# Mutating an antibody Fv against SinR

The target was the HTH-type transcriptional regulator SinR, from Bacteroidota.

Target sequence: MLNFAFMDIKIKFGQKVKELRLEKGLSQEAFAHLAELDRTYISSIEKGDRNVSITVIEKIATALDIEITKLFEWKKE

Starting Fv, numbered sequentially along each chain: VH: QVQLVQSGAEVKKPGASVKVSCKASGYTFTDYGINWVRQAPRQGLEWMGMIGYDRGIPRYAQKFKDRVTMTRDTSTSTVYMELSSLRSEDTAVYYCAREDQDGQYGGIFDYWGQGTLVTVSS VL: DIVMTQTPLSLSVTPGQPASISCRSSESLLDEDGRLNLYWYLHKPGQPPQLLIYLGSNRFSGVPDRFSGSGSGTDFTLKISRVEAEDVGVYYCMQSYDIPFTFGGGTKVEIK

This is the structural model for those sequences.
Amino acid sequence: MLNFAFMDIKIKFGQKVKELRLEKGLSQEAFAHLAELDRTYISSIEKGDRNVSITVIEKIATALDIEITKLFEWKKE
Amino acid sequence: QVQLVQSGAEVKKPGASVKVSCKASGYTFTDYGINWVRQAPRQGLEWMGMIGYDRGIPRYAQKFKDRVTMTRDTSTSTVYMELSSLRSEDTAVYYCAREDQDGQYGGIFDYWGQGTLVTVSS
Amino acid sequence: DIVMTQTPLSLSVTPGQPASISCRSSESLLDEDGRLNLYWYLHKPGQPPQLLIYLGSNRFSGVPDRFSGSGSGTDFTLKISRVEAEDVGVYYCMQSYDIPFTFGGGTKVEIK
Repeated sequence: MLNFAFMDIKIKFGQKVKELRLEKGLSQEAFAHLAELDRTYISSIEKGDRNVSITVIEKIATALDIEITKLFEWKKE
Repeated sequence: QVQLVQSGAEVKKPGASVKVSCKASGYTFTDYGINWVRQAPRQGLEWMGMIGYDRGIPRYAQKFKDRVTMTRDTSTSTVYMELSSLRSEDTAVYYCAREDQDGQYGGIFDYWGQGTLVTVSS
Repeated sequence: DIVMTQTPLSLSVTPGQPASISCRSSESLLDEDGRLNLYWYLHKPGQPPQLLIYLGSNRFSGVPDRFSGSGSGTDFTLKISRVEAEDVGVYYCMQSYDIPFTFGGGTKVEIK
């Protein structure tokens, strides 16, 4: 069952991850490899299907070579 | 214009280390990552790893992970690649190459340095 | 690692004639965003490698229109419609679909 309280945040986060990944020119496969995560997990994150841990957030930021705070600089849709 | 100027050729003995520099000019150094690629005699090009532009986090190809260190000095706009425990098969020309900004060209290497020949001989 | 196989190993071409270079990858380079993660480089004697074609078929800035890239999934071709003396060098394909990024073995193009 989806947790309605987090659906908008997870979608915003996933969209930001995808935006930054594409800005770095990375395929999901290369990005997952850099983050030491499964490609299918990355795909789920980008779609907004995952409530990620702070440890996963750190792996994502490291793989993108960014400060963690940039993952939360969201624009109005 | 964009220019990557590498340090000069080096001759090393097996077991030594080499540190190659790559000085960037003509662009904002902290906006572009740097990749390292080498070419051994009569062989193709081989990617060694990359160092990012924002935090400067290095990432290494698994083959080199235990022997390579990539660093940068933003005050001199210079990237360094150090390869340790050299062997004869490490004889190659080593190139630095600039990563595309904003993924416009898919994160590829748009400008390359002139190359640095490292010769490892006993 | 993704293996990139280039053919032929060398070409000797009469000036003004076409040339065609093939590159095959061991895995599909078409990603989830619809990009073909395949690039062509030219390494001229005495110069650093230079980018010719990005993302399968797009010419890099300043590259003459006699160069064209095509392909899908695992099979890619670089064509030079009319080879000129300045086109001499070794041509490489490269994939960026997964790390390590890997290159084809190269195709040496010479003028007869």

Every structure and outcome here is a computed prediction, and none has been confirmed by experiment.

## Candidate 1

The starting design received two mutations: I to Y at heavy-chain position 57 and I to T at light-chain position 99. The first isoleucine had rested against target T62 and D65, the second against target H33 and L34.

The pair was predicted to impair binding severely and was dropped. No reliable complex emerged, so new contacts could not be read. Tyrosine may have crowded its site, or threonine may have offered too little nonpolar surface.

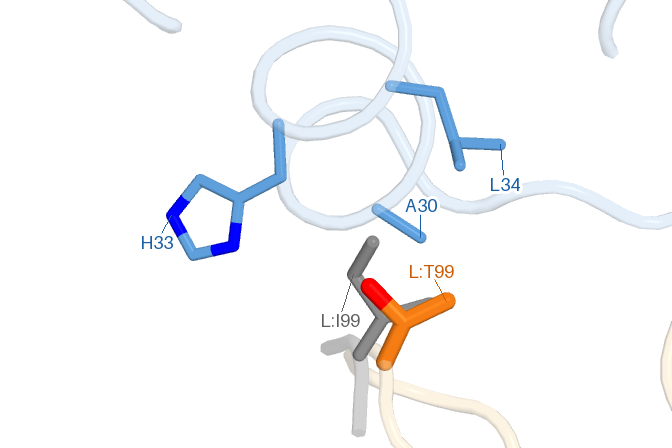
Light-chain I to T at position 99 beside target A30, H33 and L34, with the old side chain gray, the new one orange and the target residues blue. These views use one predicted model apiece and draw its polar contacts as dashes; the text counts only contacts that most of the models share.

## Candidate 2

This candidate combined R to F at heavy-chain position 55 with R to S at light-chain position 35. Heavy-chain R55 had lain along target D65, I66 and E67, hydrogen bonding to the I66 backbone. Light-chain R35 had only grazed target L22 and G25.

Predicted binding was greatly impaired, leaving no dependable structure, and the parent sequence stayed. Phenylalanine cannot donate arginine's side-chain hydrogen bonds, a plausible cost, though the serine may also have mattered.

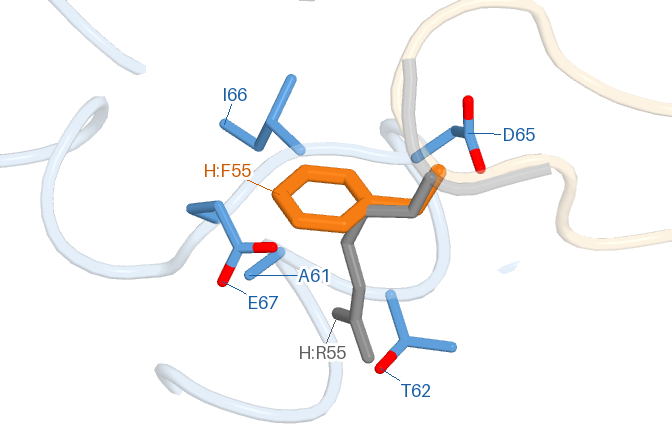
Heavy-chain R to F at position 55, overlaid on the parent's pose near target D65, I66 and E67.

## Candidate 3

Next came R to N at heavy-chain position 55 and S to M at light-chain position 96. The arginine had contacted target D65 through E67, while the serine had brushed target S27 and A30.

These mutations were predicted to impair binding sharply and were discarded. The binder's placement was uncertain. Asparagine might have been too short to replace arginine, or methionine too large for serine's space.

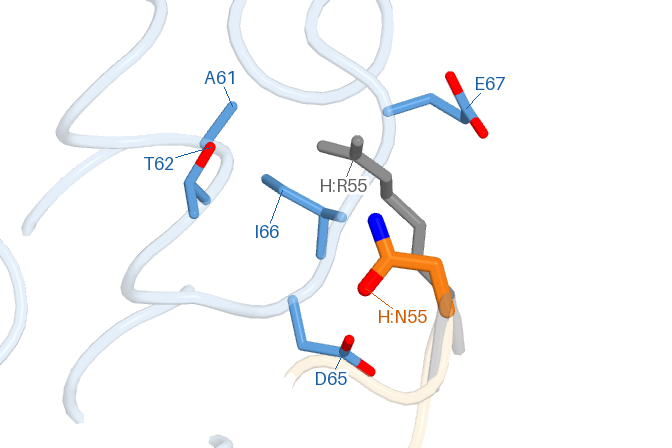
Heavy-chain R to N at position 55, overlaid on the parent's pose near target D65, I66 and E67.

## Candidate 4

The mutations were D to G at heavy-chain position 54 and N to G at light-chain position 37. The aspartate had touched target D65 and I66 and formed a salt bridge with K70. The asparagine had scarcely reached target S27.

A large predicted impairment of binding ruled the pair out, and no trustworthy contacts were available. Glycine frees the backbone, so either substitution could have loosened a binding loop.

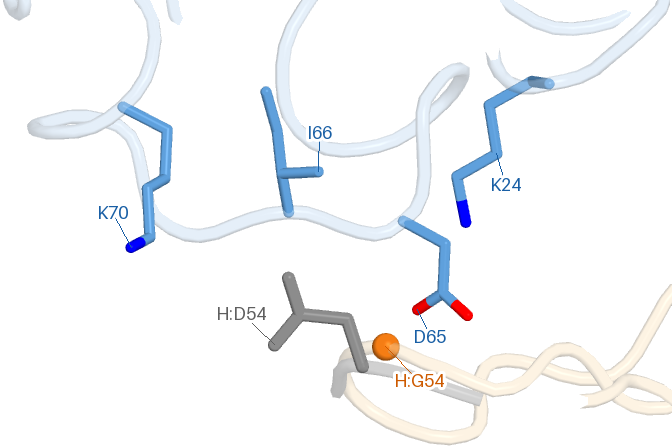
Heavy-chain D to G at position 54, with target D65, I66 and K70.

## Candidate 5

Two heavy-chain glycines changed: G to L at position 56 and G to V at position 103. Their backbones had hydrogen bonded to target D65 and E23, respectively.

Binding was predicted to be badly impaired, so both glycines stayed. With no convincing complex to inspect, one possibility is that these loops needed tight turns that larger residues adopt poorly.

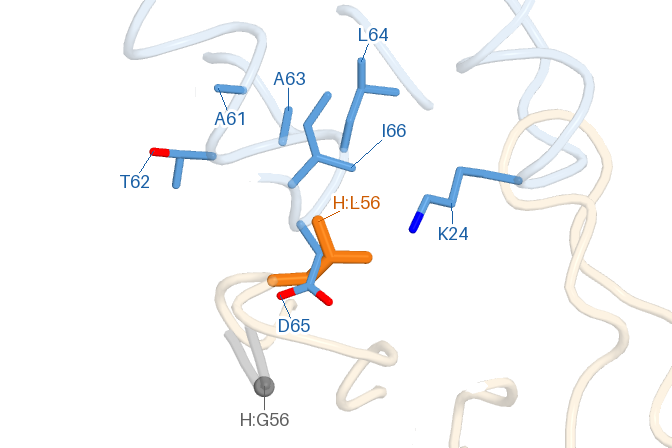
Heavy-chain G to L at position 56, overlaid on the parent's pose near target T62, L64 and D65.

## Candidate 6

A single mutation, R to K at heavy-chain position 59, replaced a side chain that had leaned on target L34.

Predicted binding was essentially unchanged, and the parent sequence was retained. Lysine kept the contact with target L34 and also reached T62, suggesting that either long, positively charged side chain could serve here.

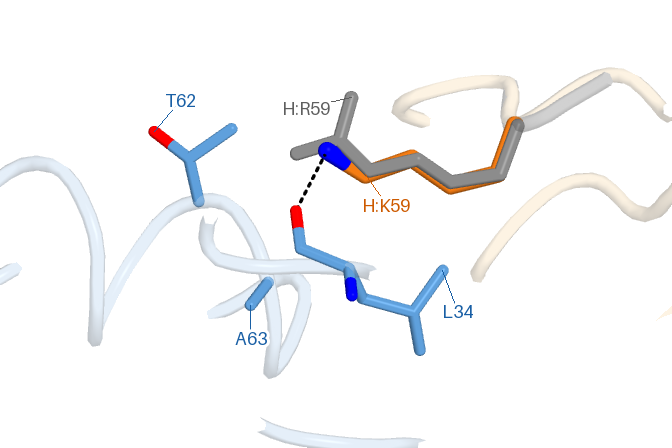
Heavy-chain R to K at position 59, with target L34, T62 and A63.

## Candidate 7

The heavy chain received D to N at position 54 and G to E at position 56. Both original backbones had hydrogen bonded to target D65, and the aspartate had paired with target K70.

The combination was predicted to impair binding heavily and was set aside without a credible bound structure. Glutamate may have been repelled by target D65 or strained the turn, while asparagine lacked the charge for a salt bridge.

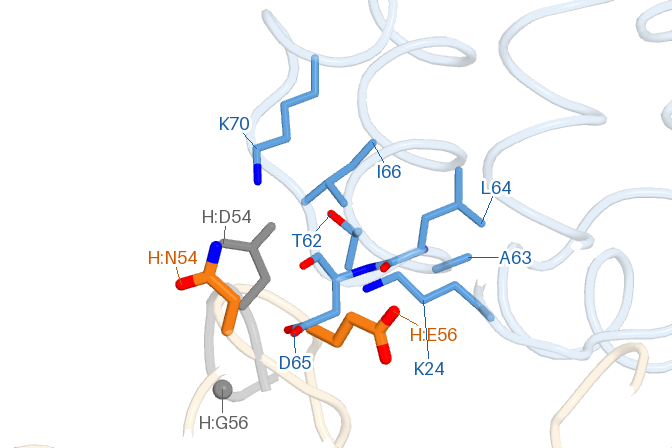
Heavy-chain D to N at position 54 and G to E at position 56, overlaid on the parent's pose near target D65 and K70.

## Candidate 8

Here D to L at heavy-chain position 54 accompanied Y to F at light-chain position 97. The aspartate had bridged to target K70, and the tyrosine had lain against target S27 and E29.

Predicted binding was impaired, and neither mutation was kept. Phenylalanine preserved tyrosine's contacts. Leucine still touched target D65 and I66, but the salt bridge disappeared, and heavy-chain R55 and I57 loosened their hold on target D65. These heavy-chain losses may explain the result in this setting.

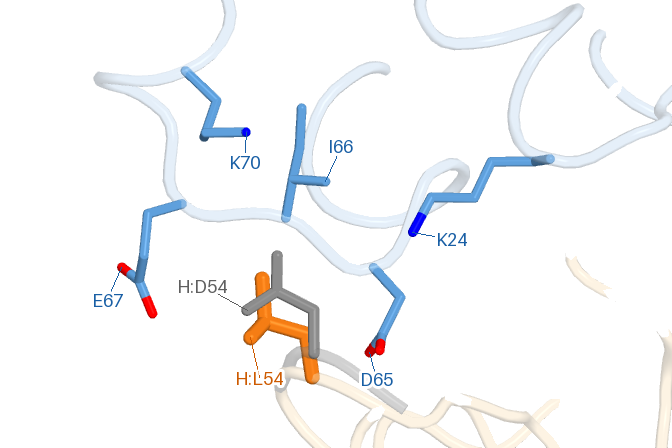
Heavy-chain D to L at position 54, with target D65, I66 and K70.

## Candidate 9

This candidate carried R to T at heavy-chain position 55 and Y to L at light-chain position 97. The arginine had stretched along target D65 through E67, and the tyrosine had covered target S27 and E29.

The prediction was severely impaired binding, with no well-defined complex, so the parent sequence stood. Losing arginine's reach, tyrosine's flat ring or both could have been responsible.

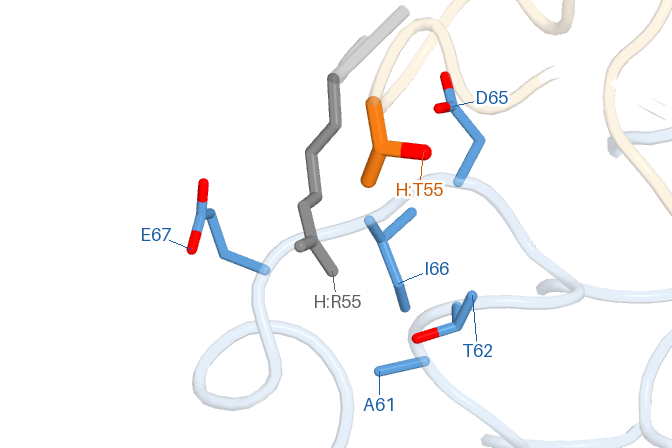
Heavy-chain R to T at position 55, overlaid on the parent's pose near target D65, I66 and E67.

## Candidate 10

Both mutations lay in the heavy chain: G to W at position 33 and D to S at position 102. The glycine had made no consistent target contact, and the aspartate had sat near the similarly charged target E23.

Together they were predicted to improve binding, and this became the parent sequence. Tryptophan settled against target K24, L64 and D65, while serine only skimmed E23. Heavy-chain R55 gained a salt bridge to target E58 but lost its backbone-to-backbone bond with D65, and heavy-chain Y53 let go of target K24. Filling empty space and relieving repulsion could both have helped, but neither was tested alone.

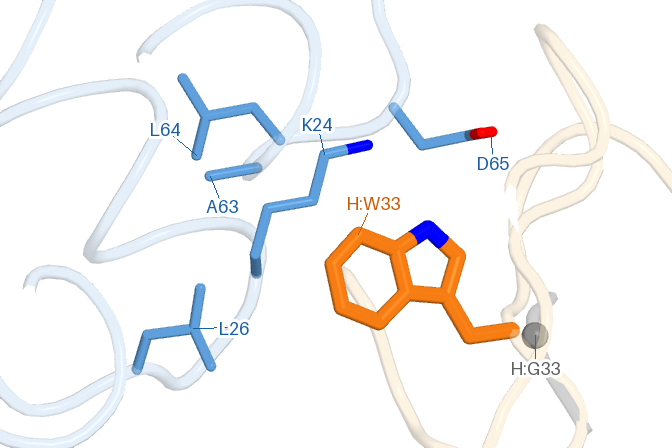
Heavy-chain G to W at position 33, with target K24, L64 and D65.

## Candidate 11

Y to F at light-chain position 97 was now tried alone. The tyrosine had contacted target E29, with its backbone bonded to target S27 and A30.

Predicted binding hardly moved, and tyrosine stayed. Phenylalanine made the same contacts, so the hydroxyl appeared dispensable.

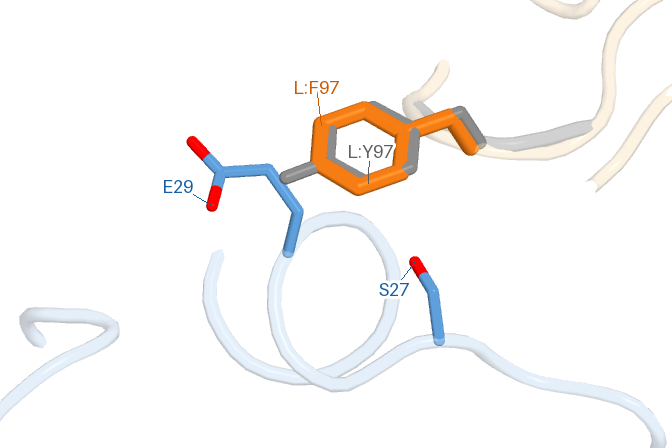
Light-chain Y to F at position 97, with target S27 and E29.

## Candidate 12

The mutation was I to K at heavy-chain position 57, where isoleucine had nestled against target T62 and D65.

This change alone was predicted to impair binding drastically and was rejected. No reliable arrangement was found. Although lysine might seem a natural partner for target D65, the site probably favored a compact nonpolar side chain.

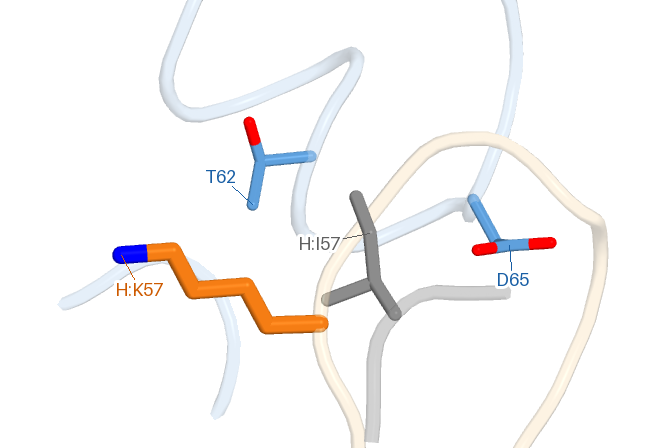
Heavy-chain I to K at position 57, overlaid on the parent's pose near target T62 and D65.

## Candidate 13

S to Y at heavy-chain position 102 was paired with E to W at light-chain position 32. The serine had lightly brushed target E23. The glutamate had touched target Q28 and formed a salt bridge with R39.

Modelled binding was greatly impaired, and both mutations were dropped. The complex was too uncertain to interpret, but tryptophan could not have kept the salt bridge, and either ring might have crowded the interface.

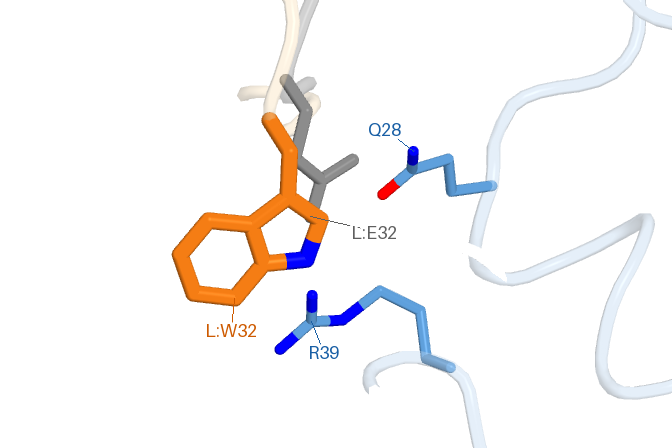
Light-chain E to W at position 32, with target Q28 and R39.

## Candidate 14

Y to V at light-chain position 97 replaced the ring that had rested on target E29.

Valine was predicted to impair binding and was not adopted. The backbone bonds to target S27 and A30 survived, but contact with E29 vanished. Since phenylalanine had been tolerated, the ring's reach and surface probably mattered.

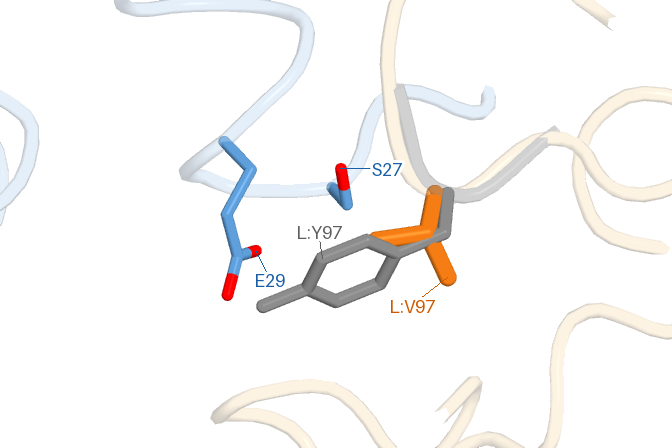
Light-chain Y to V at position 97, with target S27 and E29.

## Candidate 15

The mutation was N to Y at light-chain position 37, where the parent's asparagine had no lasting contact with the target.

Predicted binding improved, and the mutation joined the parent sequence. Tyrosine lay against target L26 and S27 and hydrogen bonded to the L26 backbone, apparently spanning a gap that asparagine could not. Light-chain E32 also gained hydrogen bonds to target Q28 and S43, although it came near the negatively charged E46.

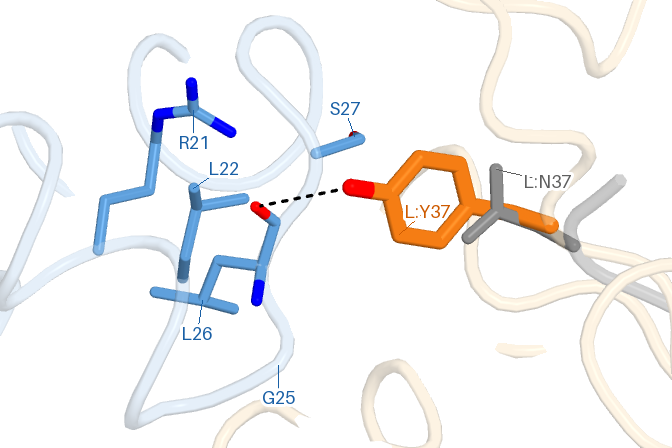
Light-chain N to Y at position 37, with target G25, L26 and S27.

## Candidate 16

This candidate joined D to L at heavy-chain position 54 with I to Y at light-chain position 99. The aspartate had bonded to target D65 through its backbone and to K70 through its charge. The isoleucine had touched target H33 and L34.

The pair was predicted to improve binding and was carried forward. Leucine traded the salt bridge for packing against target D65 and I66, while tyrosine kept isoleucine's contacts and added target A30. Heavy-chain W33 reached target L34, which heavy-chain M50 released, and hydrogen bonded to target D65. Heavy-chain R55 shifted its packing from target I66 and E67 to A61.

The same leucine had appeared in candidate 8, where predicted binding suffered. Tyrosine's broader coverage is therefore a tempting explanation, but the parent sequence had also changed, so neither mutation can be credited alone.

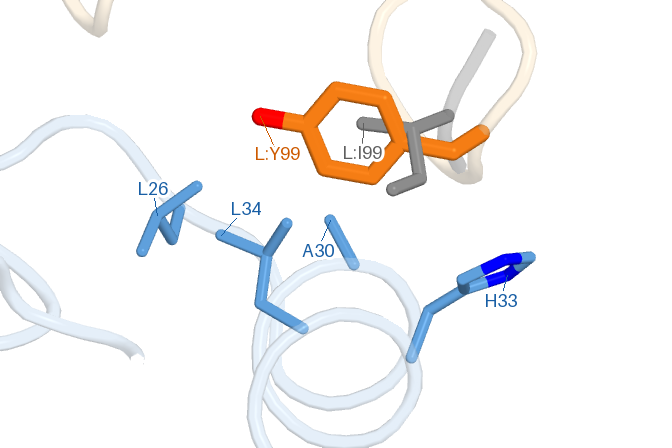
Light-chain I to Y at position 99, with target A30, H33 and L34.

## Candidate 17

The heavy chain received G to P at position 107 and F to L at position 109. The glycine had faintly touched target K24 and G25, and the phenylalanine had made no persistent target contact.

Binding was predicted to be impaired, so the parent sequence remained. Proline met target G25 and L26, while leucine stayed out of contact. Light-chain Y37 gained a bond to the target G25 backbone, but heavy-chain W33 lost target L26, and light-chain D31 and E32 lost hydrogen bonds to target Q28 and S43, respectively. Proline may have displaced its neighbors, or leucine may have weakened the loop's internal support.

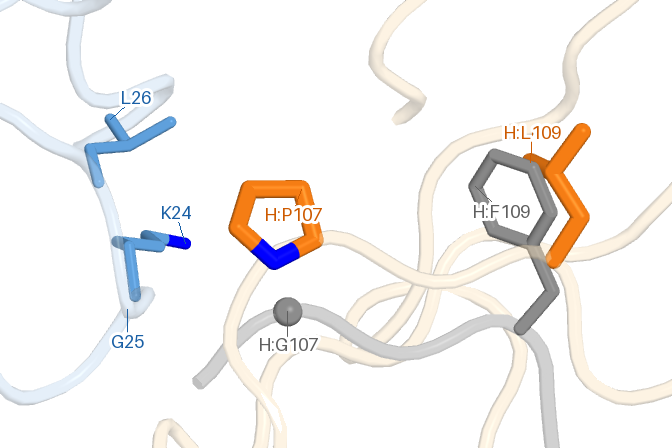
Heavy-chain G to P at position 107 and F to L at position 109, with target K24, G25 and L26.

## What SinR wants from a binder

Candidate 16 was the best design, predicted to improve binding greatly over the start. Its new residues were heavy-chain W33, L54 and S102 and light-chain Y37 and Y99.

Final sequence: VH: QVQLVQSGAEVKKPGASVKVSCKASGYTFTDYWINWVRQAPRQGLEWMGMIGYLRGIPRYAQKFKDRVTMTRDTSTSTVYMELSSLRSEDTAVYYCAREDQSGQYGGIFDYWGQGTLVTVSS VL: DIVMTQTPLSLSVTPGQPASISCRSSESLLDEDGRLYLYWYLHKPGQPPQLLIYLGSNRFSGVPDRFSGSGSGTDFTLKISRVEAEDVGVYYCMQSYDYPFTFGGGTKVEIK

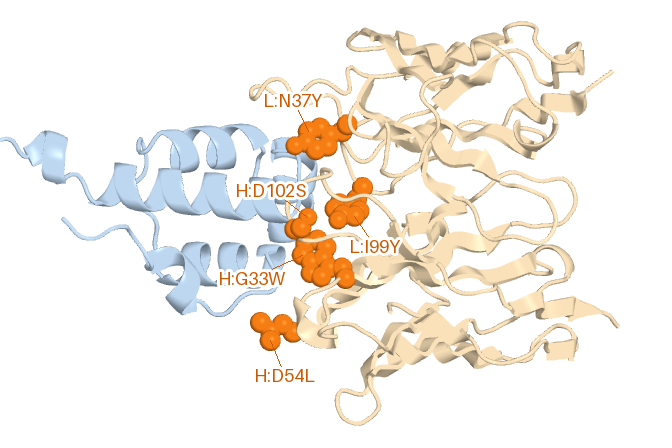
The final complex, with the target pale blue, the binder pale orange and side chains that differ from the start as orange spheres.

The predictions favored aromatic residues where there was room to fill: heavy-chain W33 against target K24, L26, L34 and L64, light-chain Y37 against target L26 and S27, and light-chain Y99 against target A30, H33 and L34. Of these, only Y37 was tested alone. Light-chain position 97 also preferred a ring, with or without a hydroxyl.

Around target T62 and D65, they favored preserving the heavy-chain loop's backbone hydrogen bonds, a far-reaching arginine at 55, glycine at 56 and nonpolar isoleucine at 57, though the evidence for 55 and 56 came from paired mutations. Heavy-chain position 54 could hold leucine in a suitable setting, and 59 accepted arginine or lysine. Elsewhere, the best design kept acidic light-chain D31, E32 and D33 facing target K18, R21 and Q28, and a small, neutral heavy-chain residue at 102 beside target E23.

The predictions argued against lysine at heavy-chain position 57 and valine at light-chain position 97. More tentatively, they discouraged replacing heavy-chain R55 or the heavy-chain glycines at 56, 103 and 107, and putting bulky rings at heavy-chain position 102 and light-chain position 32.